# Nanobody substitutions against a Thalassomonas Hpt domain-containing protein

Target, an Hpt domain-containing protein from Thalassomonas: MLDLYMQQSRLYLDEISAAVTEDSQDKWQDRCHKMKGAAGSIGLKQLHAKLVVAEKFTEGQNQKRQLLTEILALNDSAVAAFKSWLEQL

Starting nanobody, numbered sequentially along the chain: QVQLQESGGGLVQAGGSLRLSCKASGITVSSNVMTWYRQAPGKERELVALILRSGIINTVDSVKGRFTISRDNVQNTVYLEMNNLKPEDTAVYYCNALDGYTGKEYWGQGTQVTVSS

Computed backbone of the complex, before any changes:
């Protein structure tokens, strides 16, 4: 459950980073879309909402790099909250 | 035969510093997503910091400003520099490699970090 998300999200984040380096809008959109799906599937609502916005983002490499940094931080917070929720069950 | 070998753990006073190393063989650190995890007694393993193949790093909020991940592609080694250590940082620290193409994951055996108050 969470272990699979942790593996999938790192793969997608890595590919999003590659899309920034390659300056590829198509790859950026595709990989953000995939990570959005993964986040949504386990109920990470705030991260999902952030990725909805990120998927449609068309600014340049520097802005995308900053947005990726924000996504990384939000993913950390989302996973921490999810783990805390699991401990209460 | 992939191996990740952590070192540099130990006992340190609160406020002190340690530098963990993860020497890799059988893979290249620059071709993997490299991650430090830690596991405290009775808790689930948690991600601490990662470095993507691009070189972009991320460090979780609880250790941001205190811990720094880096890699040395020549030595094929990943580091975790830990400063201003607190008792809550006490854990076994694990190095992890994730192959970005295959999704295959590799784990080290871990190194103990103990921070005394």
């Amino acid at each position: 459950m969470l272990d699979l998300y942790m593996q999938q999200s790192r793969l997608y984040l890595d590919e999003i980073s590659a899309a920034v380096t390659e300056d590829s809008q198509d790859k950026w959109q595709d990989r953000c879309h995939k990570m959005k799906g993964a986040a949504g599937s386990i109920g990470l609502k705030q991260l999902h909402a952030k990725l909805v916005v990120a998927e449609k983002f068309t600014e340049g490499q520097n802005q995308k790099r900053q947005l990726l940094t924000e996504i990384l931080a939000l993913n950390d917070s989302a996973v921490a909250a999810f783990k805390s929720w699991l401990e209460q069950l | 035969q992939v191996q990740l070998q952590e070192s540099g753990g130990g006992l340190v006073q609160a406020g002190g510093s340690l530098r963990l190393s993860c020497k890799a063989s059988g893979i290249t650190v620059s071709s993997n997503v490299m991650t430090w995890y830690r596991q405290a007694p009775g808790k689930e393993r948690e991600l601490v910091a990662l470095i993507l193949r691009s070189g972009i790093i991320n460090t979780v909020d609880s250790v941001k400003g205190r811990f720094t991940i880096s890699r040395d592609n020549v030595q094929n080694t990943v580091y975790l520099e830990m400063n201003n250590l607190k008792p809550e940082d006490t854990a076994v620290y694990y190095c992890n490699a994730l192959d970005g193409y295959t999704g295959k994951e590799y784990w080290g055996q871990g190194t103990q970090v103990t921070v005394s108050s």

Nothing here is measured: every structure and every effect on binding is a model's prediction.

## Around target Arg10 and Asp76

The starting nanobody serves as the template. Its CDR2 residue Leu50 rests against target Arg10, and the substitution is leucine 50 to tyrosine. The short version: likely much worse binding. The model cannot place this design on the target with confidence. A rigid aromatic ring may need more room than there is beside the arginine.

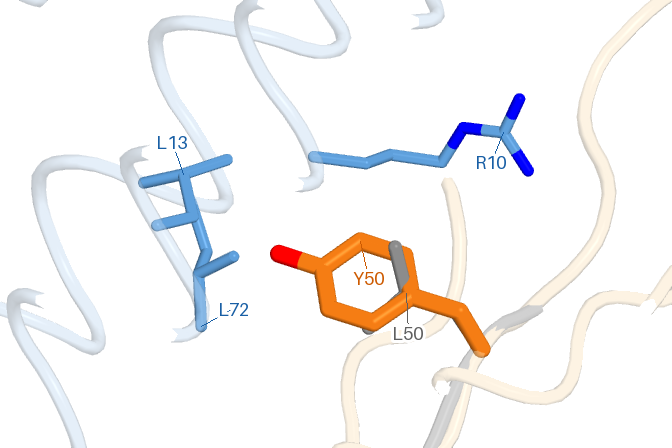
Leucine 50 to tyrosine, overlaid on the template's pose near target Arg10, Leu13 and Leu72, with the old side chain gray, the new one orange and target residues blue. Only one of the repeated predictions is pictured each time, with dashes for its possible hydrogen bonds; only those that persist from model to model count as bonds in the text.

Binder Asn58, also in CDR2, lies against target Leu72 and hydrogen-bonds to Asp76. The substitution is asparagine 58 to valine. Against the target, the valine form is predicted to perform far worse than the template. No reliable binding arrangement emerges. Valine could suit a neighboring leucine, but it has no polar group for the aspartate, which may explain the loss.

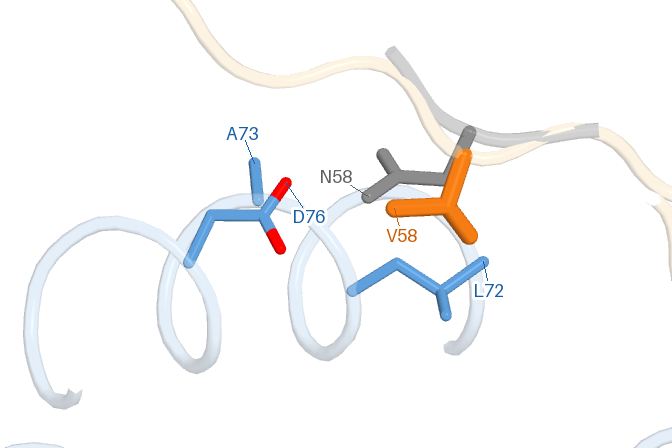
Asparagine 58 to valine, overlaid on the template's pose near target Leu72, Ala73 and Asp76.

In the binder's CDR3, Glu105 forms a salt bridge with target Arg10. Glutamate 105 to tyrosine is evaluated, and the result is expected to be a much looser binder than the template. Its position on the target is uncertain. Tyrosine can hydrogen-bond but is neutral, so the arginine probably misses its negative partner.

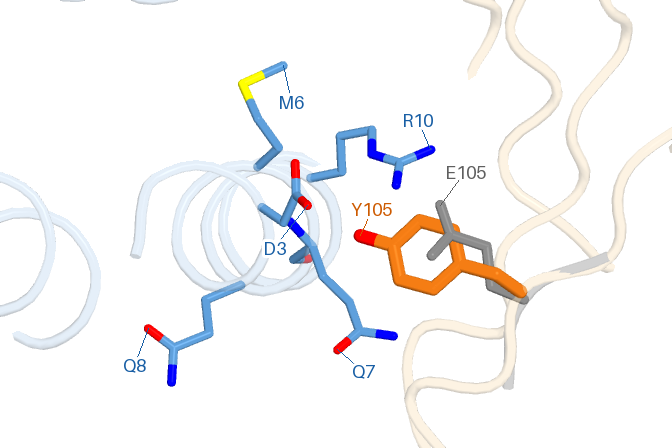
Glutamate 105 to tyrosine, overlaid on the template's pose near target Asp3, Met6, Gln7, Gln8 and Arg10.

Asparagine 58 to leucine again replaces the binder's contact with target Leu72 and Asp76. On assessment, this design is predicted to underperform the template by a wide margin, and it yields no trustworthy complex. Leucine is close to asparagine in shape, so its shared result with valine suggests that a purely nonpolar group is a poor match for Asp76.

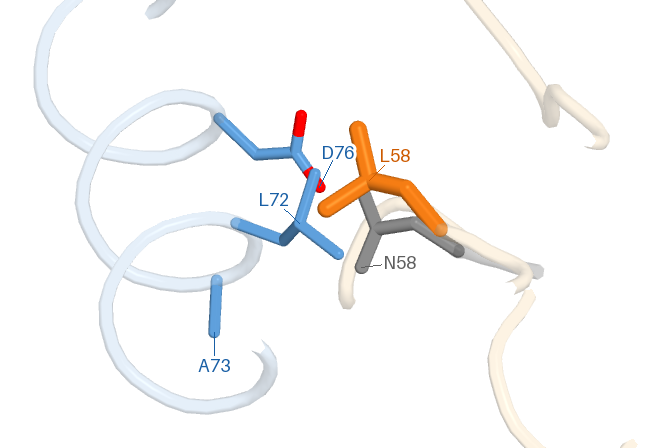
Asparagine 58 to leucine, overlaid on the template's pose near target Leu72, Ala73 and Asp76.

## CDR2 positions 56 and 54

Binder Ile56 only grazes target Ser17, Arg65, Leu68 and Leu72. The substitution is isoleucine 56 to threonine. In short: likely much worse binding. The model does not settle on a placement. Threonine is smaller and more polar, and plausibly offers too little to the two leucines. Even a light contact may matter.

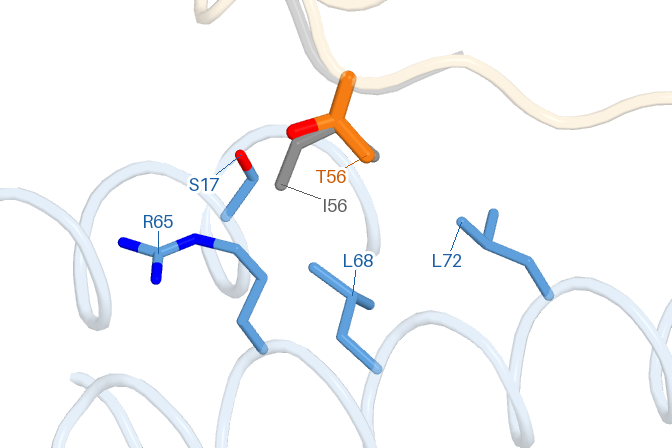
Isoleucine 56 to threonine, overlaid on the template's pose near target Ser17, Arg65, Leu68 and Leu72.

Isoleucine 56 to phenylalanine alters the same glancing contact. Against the target, the phenylalanine form is predicted to perform better than the template. The ring lies against target Leu68, Thr69 and Leu72, probably covering a largely hydrophobic patch that isoleucine hardly reaches. The gain comes despite two losses elsewhere: binder Leu47 leaves target Met6, and binder Arg53 gives up its salt bridge to target Glu15. This design becomes the template.

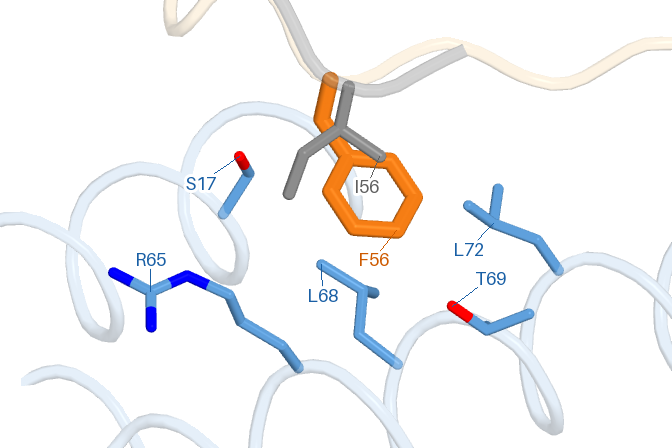
Isoleucine 56 to phenylalanine, with target Ser17, Arg65, Leu68, Thr69 and Leu72.

Binder Ser54 hydrogen-bonds to target Ser17. Serine 54 to threonine is evaluated on the Phe56 template, and the result is expected to be a far looser binder. No dependable pose is found. Threonine keeps the hydroxyl, so the trouble may be its added methyl, which could crowd the target helix or disturb the loop.

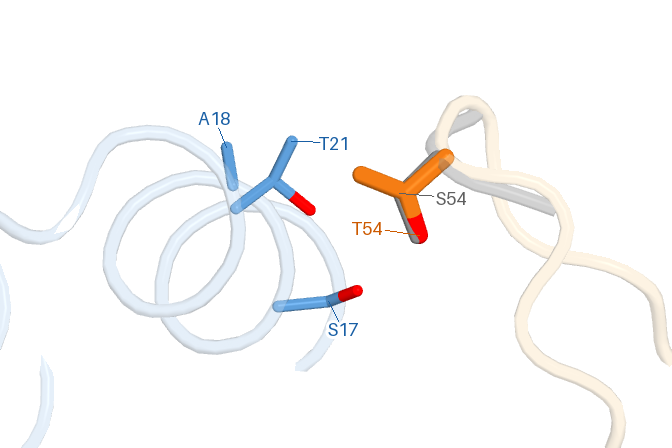
Serine 54 to threonine, overlaid on the template's pose near target Ser17, Ala18 and Thr21.

## Beside target Asp14 and Ser17

In the binder's CDR1, Val33 sits against target Asp14. The substitution is valine 33 to isoleucine. Once assessed, the design is predicted to outperform the template. Ile33 keeps the Asp14 contact and also reaches target Arg10 and Leu11. The extra carbon appears to fill space along the helix while preserving valine's branched, nonpolar character. The template now carries Ile33 and Phe56.

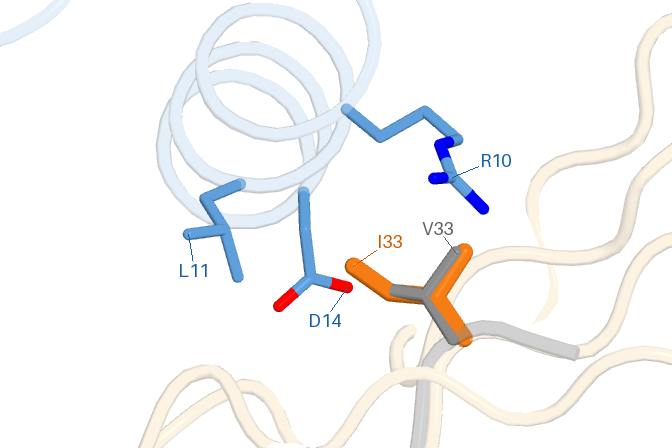
Valine 33 to isoleucine, with target Arg10, Leu11 and Asp14.

Binder Leu52, in CDR2, also leans on target Asp14. The short version for leucine 52 to arginine: likely much worse binding. The modelled complex is too uncertain to read contacts from. A positive charge looks attractive beside an aspartate, but binder Arg53 already pairs with Asp14 and target Arg10 is nearby. A long, charged side chain may fit poorly where leucine sits.

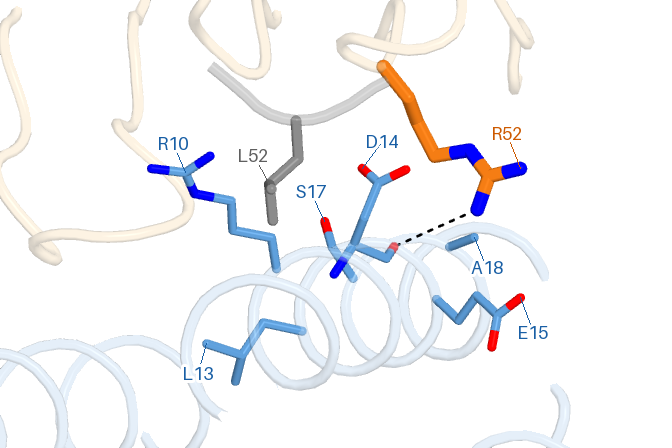
Leucine 52 to arginine, with target Arg10, Leu13, Asp14, Glu15, Ser17 and Ala18.

Leucine 52 to valine changes the same contact with target Asp14. The valine form is predicted to perform far worse against the target than the template, again without a credible placement. Valine stays nonpolar but is shorter and branches closer to the backbone. Taken with the arginine result, this suggests that the site depends on leucine's particular reach and shape.

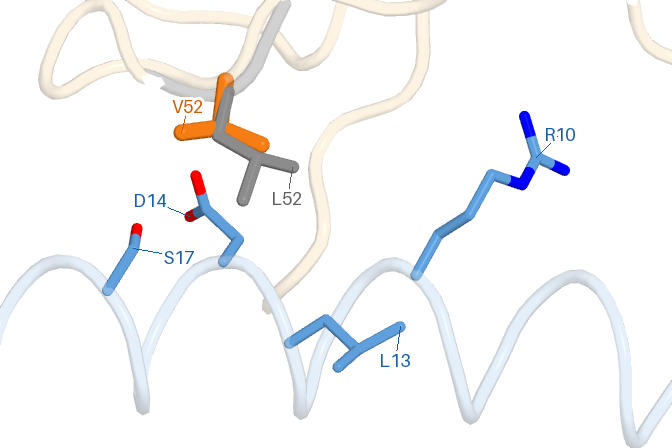
Leucine 52 to valine, overlaid on the template's pose near target Arg10, Leu13, Asp14 and Ser17.

In the current template, binder Ser54 both hydrogen-bonds to target Ser17 and nestles against it. Serine 54 to valine is evaluated, and the computed result is a much looser binder than the template. How it would sit is unresolved. Valine removes the hydroxyl, but threonine fares badly even with one, so their shared branching is a plausible common problem.

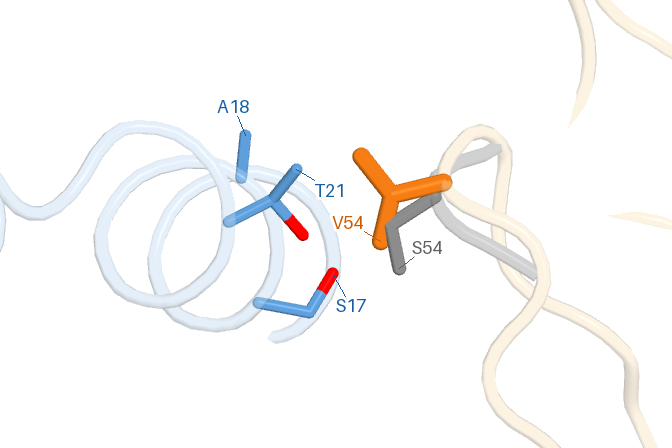
Serine 54 to valine, overlaid on the template's pose near target Ser17, Ala18 and Thr21.

## The leucines against target Arg10

Binder Leu98, in CDR3, lies across target Gln7, Arg10 and Leu11. The substitution is leucine 98 to tryptophan. On assessment, the design is predicted to underperform the template heavily, and the model offers no convincing complex. Leucine already fits against the helix here, and the much larger indole may push the partners apart.

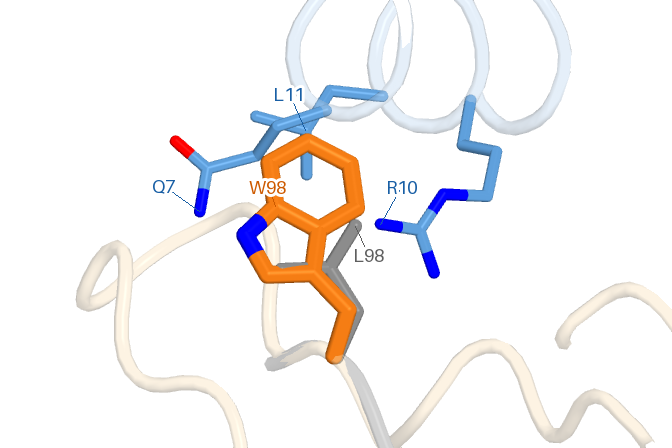
Leucine 98 to tryptophan, overlaid on the template's pose near target Gln7, Arg10 and Leu11.

Binder Leu50 still rests against target Arg10. The short version for leucine 50 to isoleucine: likely no change in binding. Ile50 makes the same contact, and binder Leu52 picks up one with target Leu13, to no clear benefit. The position seems to accept a reshaped aliphatic side chain of equal size, though not tyrosine's bulk. The template keeps Leu50.

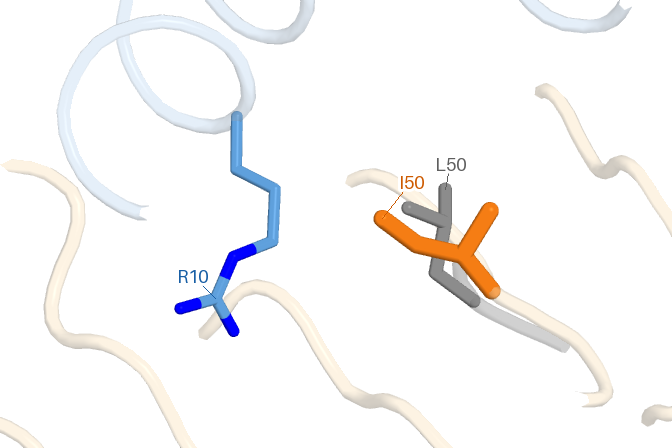
Leucine 50 to isoleucine, with target Arg10.

## Facing target Asp14 and Asp76

Binder Arg53, in CDR2, meets target Asp14 through a salt bridge, a backbone hydrogen bond and close packing. The substitution is arginine 53 to tyrosine. Against the target, the tyrosine form is predicted to perform far worse than the template. Its binding geometry is left in doubt. A backbone bond could in principle survive the swap, so the lost charge pairing is the likelier cause.

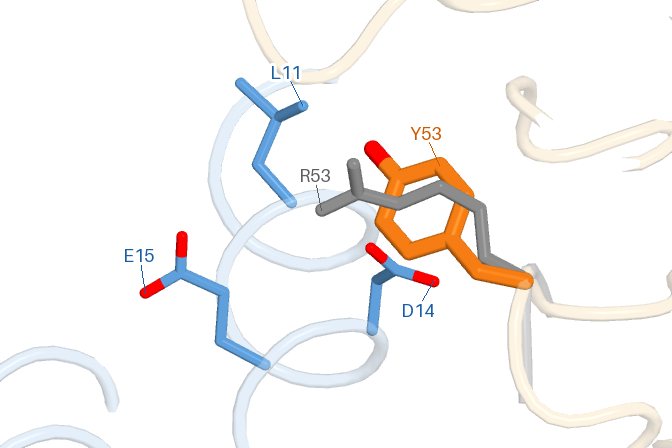
Arginine 53 to tyrosine, overlaid on the template's pose near target Leu11, Asp14 and Glu15.

Binder Asn58 still touches target Leu72 and hydrogen-bonds to Asp76. Asparagine 58 to histidine is evaluated, and the result is expected to be a tighter binder than the template. His58 preserves both interactions and also presses against Asp76. Its ring seems to add contact surface while supplying the polar group that valine and leucine lack. His58 joins Ile33 and Phe56 in the template.

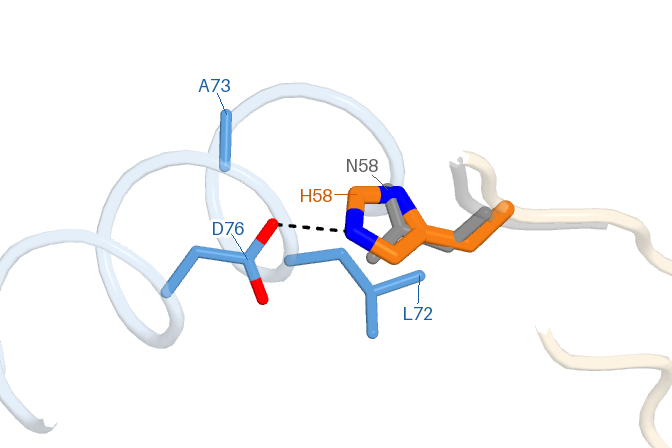
Asparagine 58 to histidine, with target Leu72, Ala73 and Asp76.

Histidine 58 to arginine replaces the binder ring that lies against target Leu72 and Asp76 and hydrogen-bonds to the latter. Once assessed, the design is predicted to fall far short of the template, with no well-defined place on the target. Arginine can pair with aspartate, but may be too long and flexible to do so from here. The site seems to need compactness as well as polarity, and His58 stays.

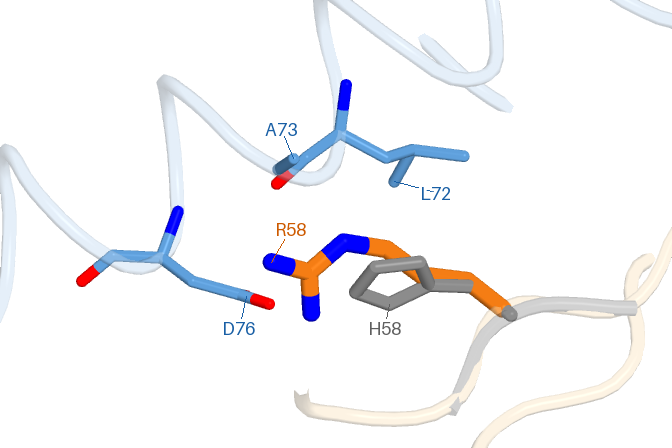
Histidine 58 to arginine, overlaid on the template's pose near target Leu72, Ala73 and Asp76.

## The resulting complex

The best design overall combines valine 33 to isoleucine, isoleucine 56 to phenylalanine and asparagine 58 to histidine. It is predicted to bind far better than the starting nanobody, and its interface is modelled with confidence.

Final sequence: QVQLQESGGGLVQAGGSLRLSCKASGITVSSNIMTWYRQAPGKERELVALILRSGFIHTVDSVKGRFTISRDNVQNTVYLEMNNLKPEDTAVYYCNALDGYTGKEYWGQGTQVTVSS

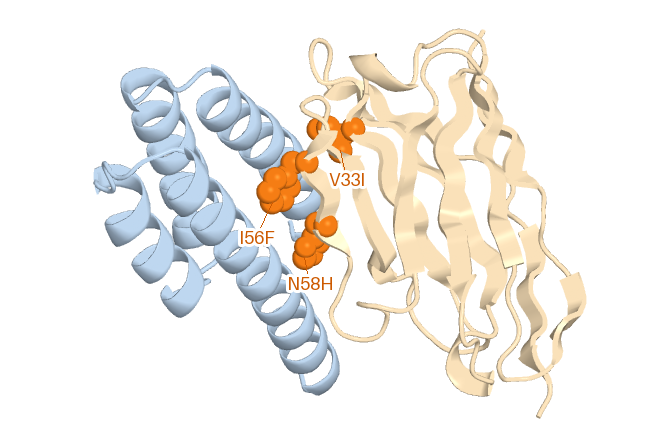
The whole final complex, with the target pale blue, the binder pale orange and the side chains that differ from the start as orange spheres.

## What the target wants from a binder

The predictions favor a binder that surrounds target Arg10 with both polar and aliphatic partners. Binder Glu105 supplies the negative charge, Tyr37 and Asn96 add hydrogen bonds, and Ile33, Leu50 and Leu98 provide the packing. Isoleucine serves about as well as leucine at position 50. Along the same helix, target Asp14 is best served by binder Arg53 for charge and Leu52 for shape, and target Ser17 by the small hydroxyl side chain of binder Ser54.

On the helix bearing target Leu68, Thr69 and Leu72, the predictions favor a large hydrophobic ring at binder position 56. At position 58 they favor a compact hydrogen-bonding partner for target Asp76, with histidine ahead of asparagine. Backbone hydrogen bonds from binder Gly103 to target Gln7 and from binder Arg45 to target Lys83 also feature, though neither position is varied. Binder Glu44 sits near the like-charged target Glu87, at an untested cost.

The predictions weigh against bulky aromatics at binder positions 50 and 98, branching at 54, a shorter side chain at 52 or 56, nonpolar residues at 58, and trading the salt bridges at 53 and 105 for tyrosine. A nearby aspartate is not reason enough to introduce arginine, as positions 52 and 58 show. What they favor is added contact where there is room, with the salt bridges to target Arg10 and Asp14 and the hydrogen bonds to Ser17 and Asp76 left intact.